The target is the iron donor protein CyaY from Myxococcia, or possibly one domain of it: MEEKVYRQLVDQAFARIDAAFEDADPDLAESALSQGTLTVTFNNRLRLIISPQTPVRQIWVAFRDRAWHLDHQADTGSWVDDRGQGVELYRLVEQLAHEQAGLQIRV

The starting binder is a nanobody: DVQLVESGGGVVQPGGSLRLSCVASGYTYTFNLMGWYRQAPGKEREKVAHISKSGKAGYADSAKGRFTISRDESKNTVYLQMNSLRPEDTAAYYCRARVKSIRKDYWGQGTLVTVSS

The target's site is acidic, running from helical Asp18, Phe21 and Glu22 through a loop (Asp23 to Asp27) into a strand (Glu30, Ser31, Ala32). The binder meets it with all three CDRs and the framework residues Tyr37 and Lys47. Numbering is sequential along each chain, not by an antibody scheme.

All structures and outcomes here are model predictions, and experiments might disagree. Every swap is made in the template, the best binder so far.

Problem: What does N32F+L33F+R96G do in CDR1 and CDR3?

Solution: It ranks about level with the template. Phe32 makes no lasting contact, while Phe33 covers target Ala24, Asp25 and Pro26, where leucine met only Pro26. Target Asp27 loses its salt bridge with Arg96 and hydrogen bond with Tyr37, so gains and losses may cancel.

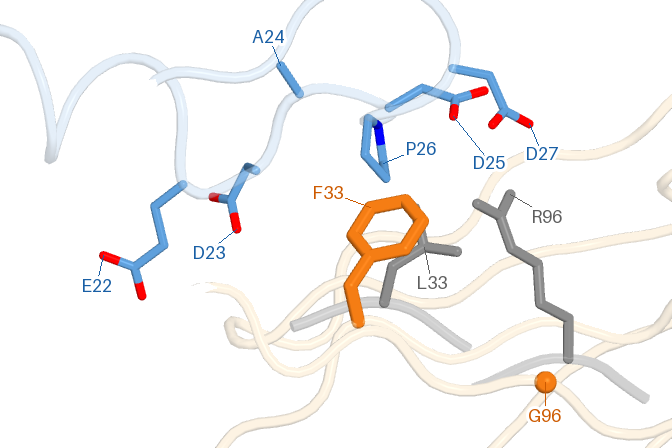
L33F and R96G near target Glu22 to Asp27, with old side chains gray, new ones orange and target residues blue. Throughout, dashed lines are the polar contacts of just the one model drawn; a bond that most other predictions lack is treated as absent in the text.

Problem: How does K100H fare in CDR3?

Solution: It underperforms in silico. Lys100 formed a salt bridge with target Asp18, touched Glu30 and hydrogen-bonded to Ser31. Shorter, mostly neutral histidine may not replace that here, though the model cannot place this variant reliably.

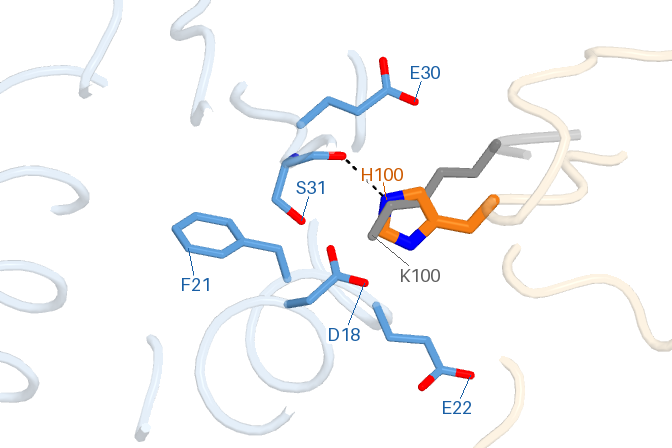
K100H near target Asp18, Glu30 and Ser31.

Problem: What about L33Y+S54R+K100R, spanning all three CDRs?

Solution: Predicted binding is essentially unchanged. Tyr33 adds target Asp25 to its Pro26 contact, while binder His50 leaves Asp25. Arg54 turns a hydrogen bond with target Asp23 into a salt bridge, and Arg100 keeps Asp18 and Glu30 but drops Ser31.

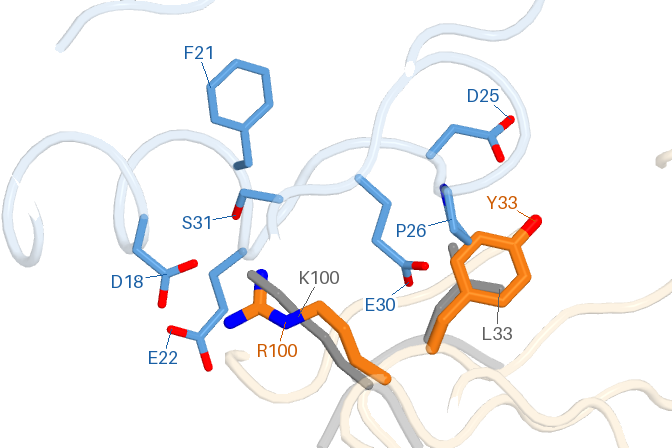
K100R and L33Y near target Asp18, Asp25, Pro26 and Glu30.

Problem: What follows from S52N+K53N+R96Y in CDR2 and CDR3?

Solution: The design is far inferior by the score. Ser52 hydrogen-bonded to target Asp23, while Lys53 and Arg96 paired with Glu22 and Asp27. The new pose is uncertain, but removing positive charges opposite an acidic site is a plausible cause.

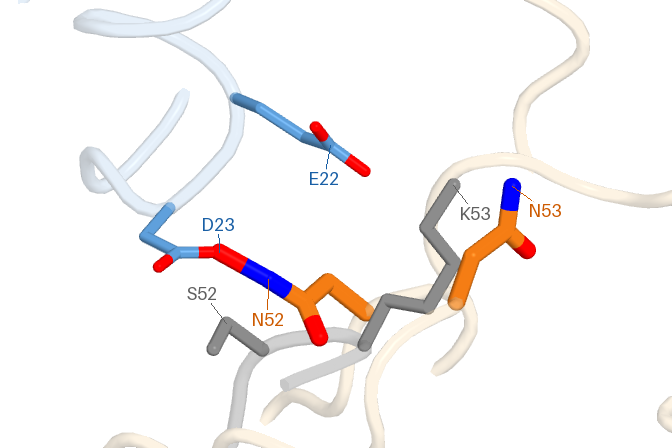
S52N and K53N near target Glu22 and Asp23.

Problem: How does N32Y play out in CDR1?

Solution: The ranking hardly moves. Asn32 only grazed target Glu22, whereas tyrosine rests against Glu22 and Pro26, extra contact that brings no evident benefit.

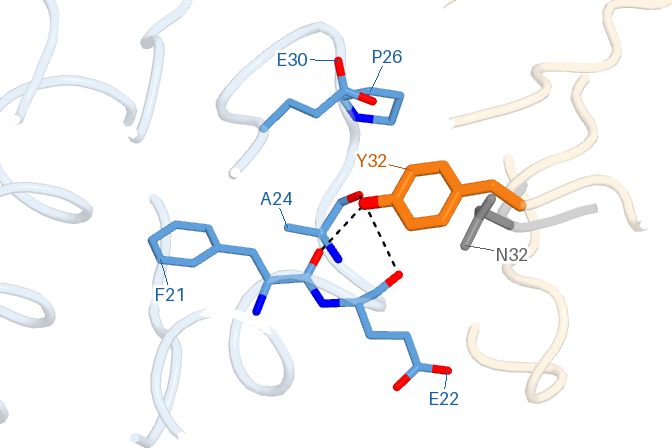
N32Y near target Glu22 and Pro26.

Problem: What does H50V+S52G+R103Q do in CDR2 and CDR3?

Solution: It is less likely to bind, by the model. His50 lay against target Asp25, Ser52 hydrogen-bonded to Asp23, and Arg103 skimmed Ala32. Losing polar partners for the aspartates may matter, but there is no dependable pose to check.

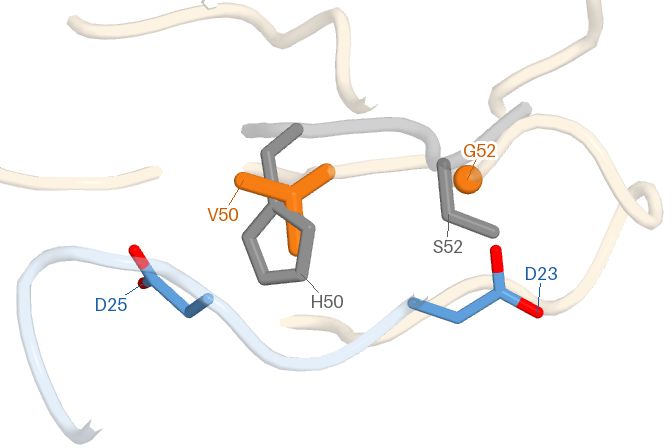
S52G and H50V near target Asp23 and Asp25.

Problem: What comes of K53R in CDR2?

Solution: It ties with the template in silico. Arginine keeps lysine's salt bridge with target Glu22, so either positive side chain seems adequate in this setting.

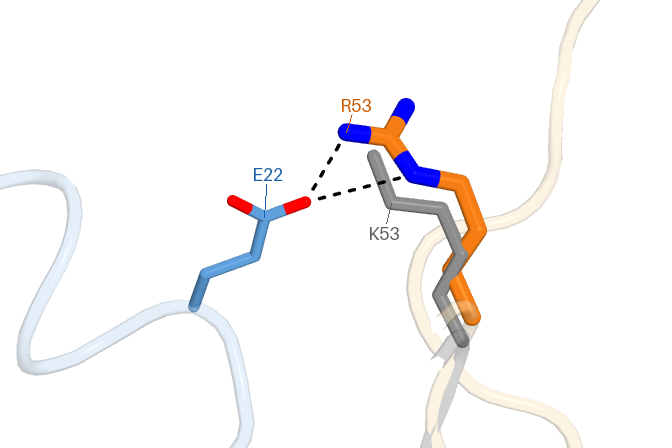
K53R beside target Glu22.

Problem: And R103H in CDR3?

Solution: The design is comparable by the score. Arginine brushed target Ala32 and histidine brushes Glu30, so neither appears to contribute much here.

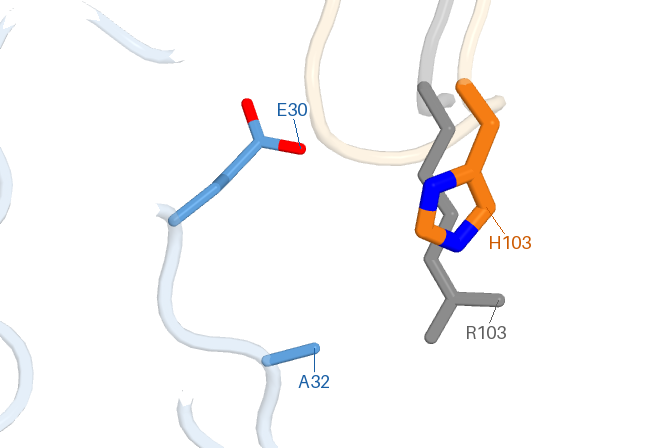
R103H near target Glu30 and Ala32.

Problem: How does H50R+S52A+K100T fare across CDR2 and CDR3?

Solution: Predicted binding is much weaker. Alanine cannot supply Ser52's side-chain hydrogen bond to target Asp23, nor threonine Lys100's salt bridge to Asp18. Arg50 replaces the histidine beside Asp25, but the unreliable pose leaves each swap's role unclear.

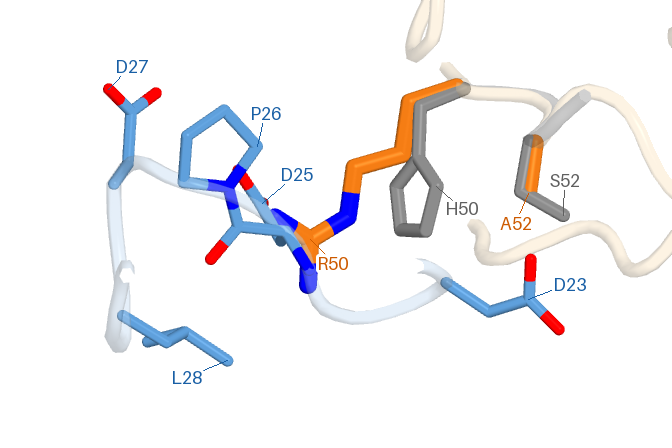
H50R and S52A, overlaid on the template's pose, near target Asp23 and Asp25.

Problem: What happens with R98Y+K100H+R103H, all in CDR3?

Solution: It outperforms the template in silico and replaces it. Tyr98 keeps target Pro26 and trades a salt bridge with Glu30 for packing and a hydrogen bond. His100 hydrogen-bonds to target Asp18 and lies against Phe21 and Glu22, while His103 hydrogen-bonds to Glu30 and meets Ala32. Binder Arg96 gains a salt bridge to Asp25, and Leu33 leaves Pro26.

Alone, K100H ranked lower and R103H level, so these rings may work as a set. R98Y is untested by itself.

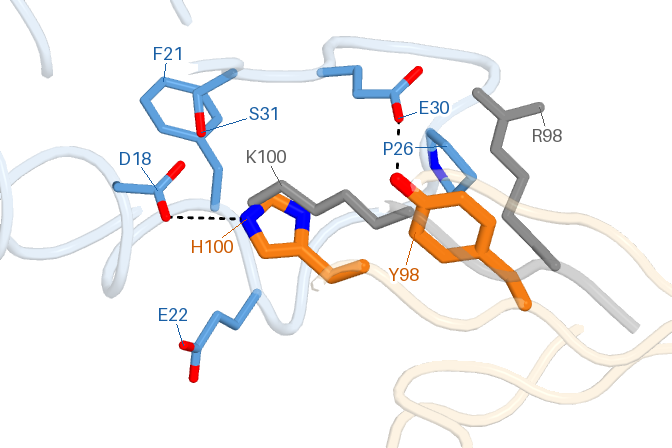
K100H and R98Y near target Asp18, Phe21, Pro26 and Glu30.

Problem: What does Y98F, removing a CDR3 hydroxyl, do?

Solution: It ranks much the same. The ring still covers target Pro26 and Glu30 without the hydrogen bond, suggesting that the hydroxyl is dispensable. Binder Leu33 regains Pro26, and Arg96 loses Asp25. The template keeps Tyr98.

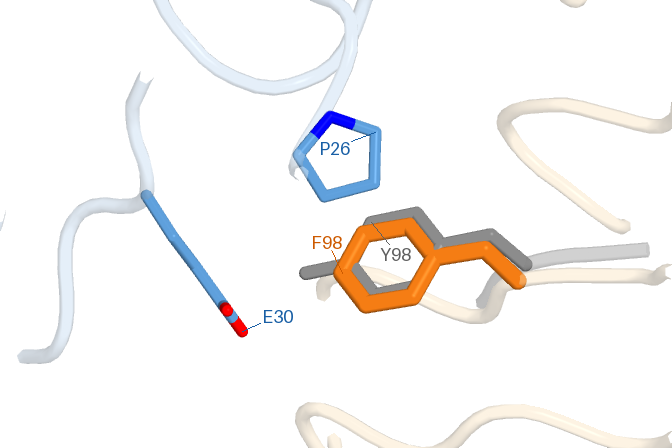
Y98F beside target Pro26 and Glu30.

Problem: How does K53R+S54H+G55L fare in CDR2?

Solution: It is superior by the score and becomes the template. Lys53 offered target Asp23 a backbone hydrogen bond, whereas Arg53 forms salt bridges with both Glu22 and Asp23. His54 hydrogen-bonds to Asp23, as serine did, and binder Asn32 joins in. Leu55, like glycine, stays off the target.

The binder gives up Tyr37's bond to Asp27 and the packing of Ser52 against Asp23 and His100 against Phe21. The network around Asp23 may outweigh this, though K53R alone was neutral earlier and no single swap can be credited.

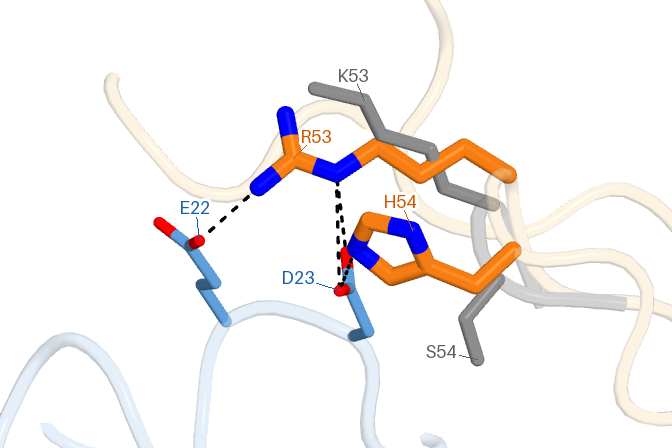
K53R and S54H near target Glu22 and Asp23.

Problem: What about G58E in CDR2?

Solution: Predicted binding is stronger, and the swap is kept. Neither glycine nor glutamate holds a contact with the target, although binder His50 now settles against target Asp25. Any effect is probably indirect.

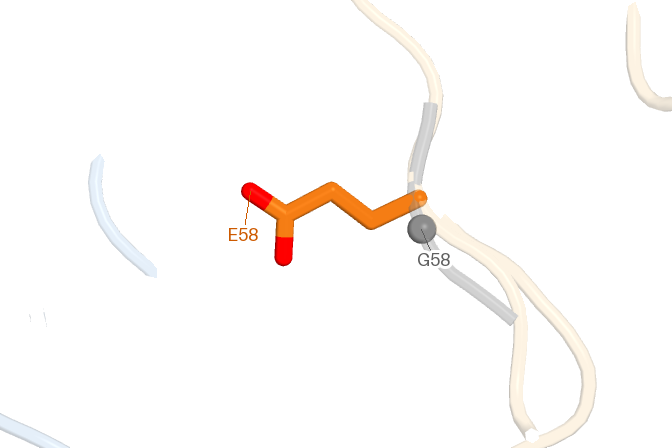
G58E, with no target residue close enough to draw.

Problem: What follows from D105S in CDR3?

Solution: The design ranks higher and becomes the template. Asp105 grazed target Pro26, serine stays clear, and binder Leu33 loses contact with Asp25. These contacts do not explain the gain, but less negative charge near an acidic surface might.

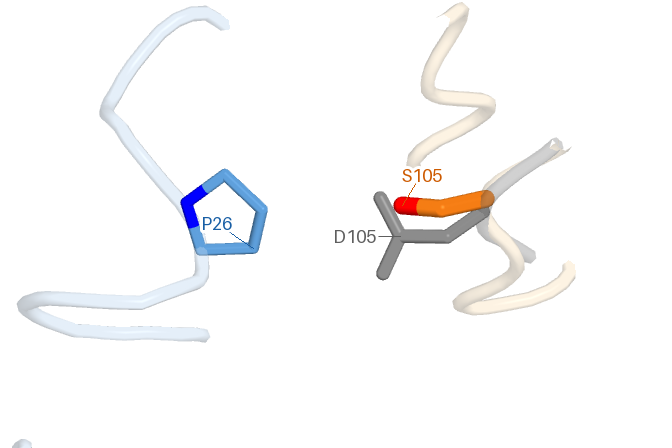
D105S near target Pro26.

Problem: How does N32Y fare in CDR1 of this template?

Solution: It is far less likely to bind, by the model. Asn32 had come to hydrogen-bond with target Asp23 and the backbone of Glu22, while tyrosine merely leans on Glu22. Binder Arg53 also loses Asp23, although His54 gains a hydrogen bond there. The same swap was probably harmless earlier because Asn32 had no such bonds to lose.

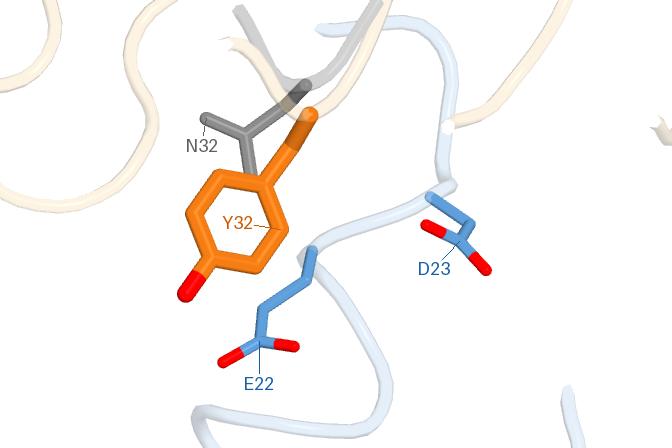
N32Y near target Glu22 and Asp23.

Problem: What does R53K+H100R+H103R do in CDR2 and CDR3?

Solution: It underperforms heavily in silico. Arg100 and Arg103 turn the histidines' hydrogen bonds with target Asp18 and Glu30 into salt bridges. However, Lys53 reaches Glu22 without Asp23, and binder Asn32 lets go of both, even as His54 engages Asp23. Disruption there may outweigh the new charge pairs.

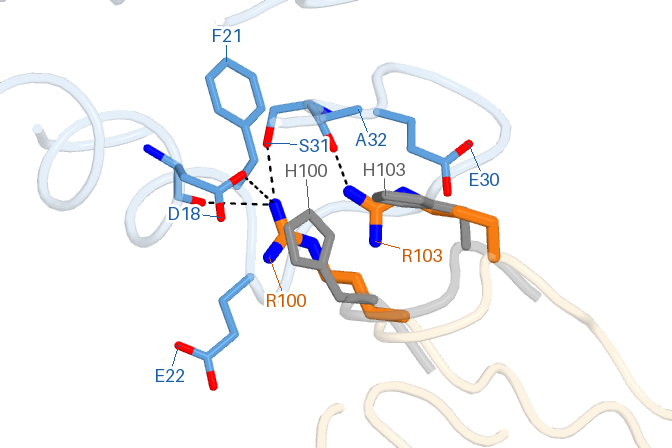
H100R and H103R near target Asp18, Glu30 and Ser31.

Problem: What comes of L33I+R53K+H54L in CDR1 and CDR2?

Solution: It ranks far lower. Ile33 touches target Asp23 as leucine did, and Leu54, like histidine, only skims it. Lys53 keeps the Glu22 salt bridge but loses the one to Asp23. That loss may matter more than the hydrogen bonds that binder Tyr37 and His103 gain to target Asp27 and Ser31, though the swaps are not tested separately here.

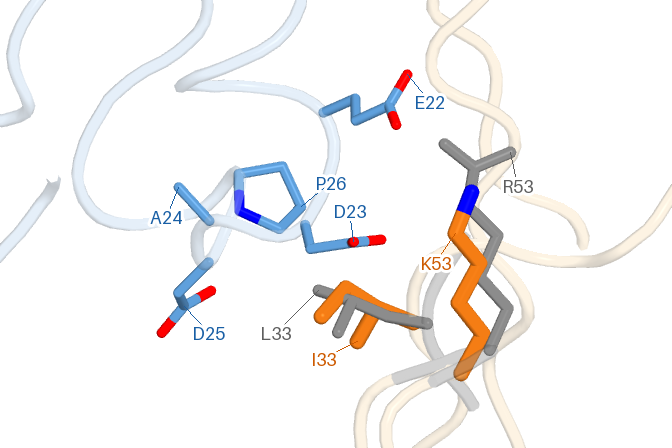
R53K and L33I near target Glu22 and Asp23.

The best design overall carries K53R+S54H+G55L+G58E+R98Y+K100H+R103H+D105S. It ranks far above the start, with a confidently predicted interface: DVQLVESGGGVVQPGGSLRLSCVASGYTYTFNLMGWYRQAPGKEREKVAHISRHLKAEYADSAKGRFTISRDESKNTVYLQMNSLRPEDTAAYYCRAYVHSIHKSYWGQGTLVTVSS

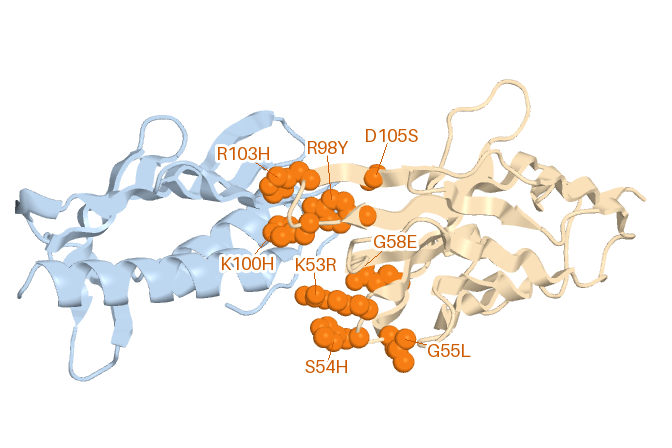
The final complex, with the target pale blue, the binder pale orange and side chains changed from the start as orange spheres.

For this target, the predictions favor a polar network around its Glu22 and Asp23, with binder Asn32 donating hydrogen bonds and Arg53 pairing with both acids. Binder Lys47 and Arg96 supply positive charge for target Asp25 and Asp27, supported by His50 and Ser52 along the loop. In CDR3, they favor an aromatic ring at 98 over target Pro26 and Glu30, together with histidines at 100 and 103 that hydrogen-bond to Asp18 and Glu30. Binder Glu58 and Ser105 are also preferred, without direct contact.

Once that network exists, the predictions argue against tyrosine at 32 and, less directly, lysine at 53. Replacing Ser52 or stripping out positive charges is risky, though the evidence comes largely from combined swaps. Simply adding arginines is not favored either: this acidic site appears to reward precise fit as well as opposite charge.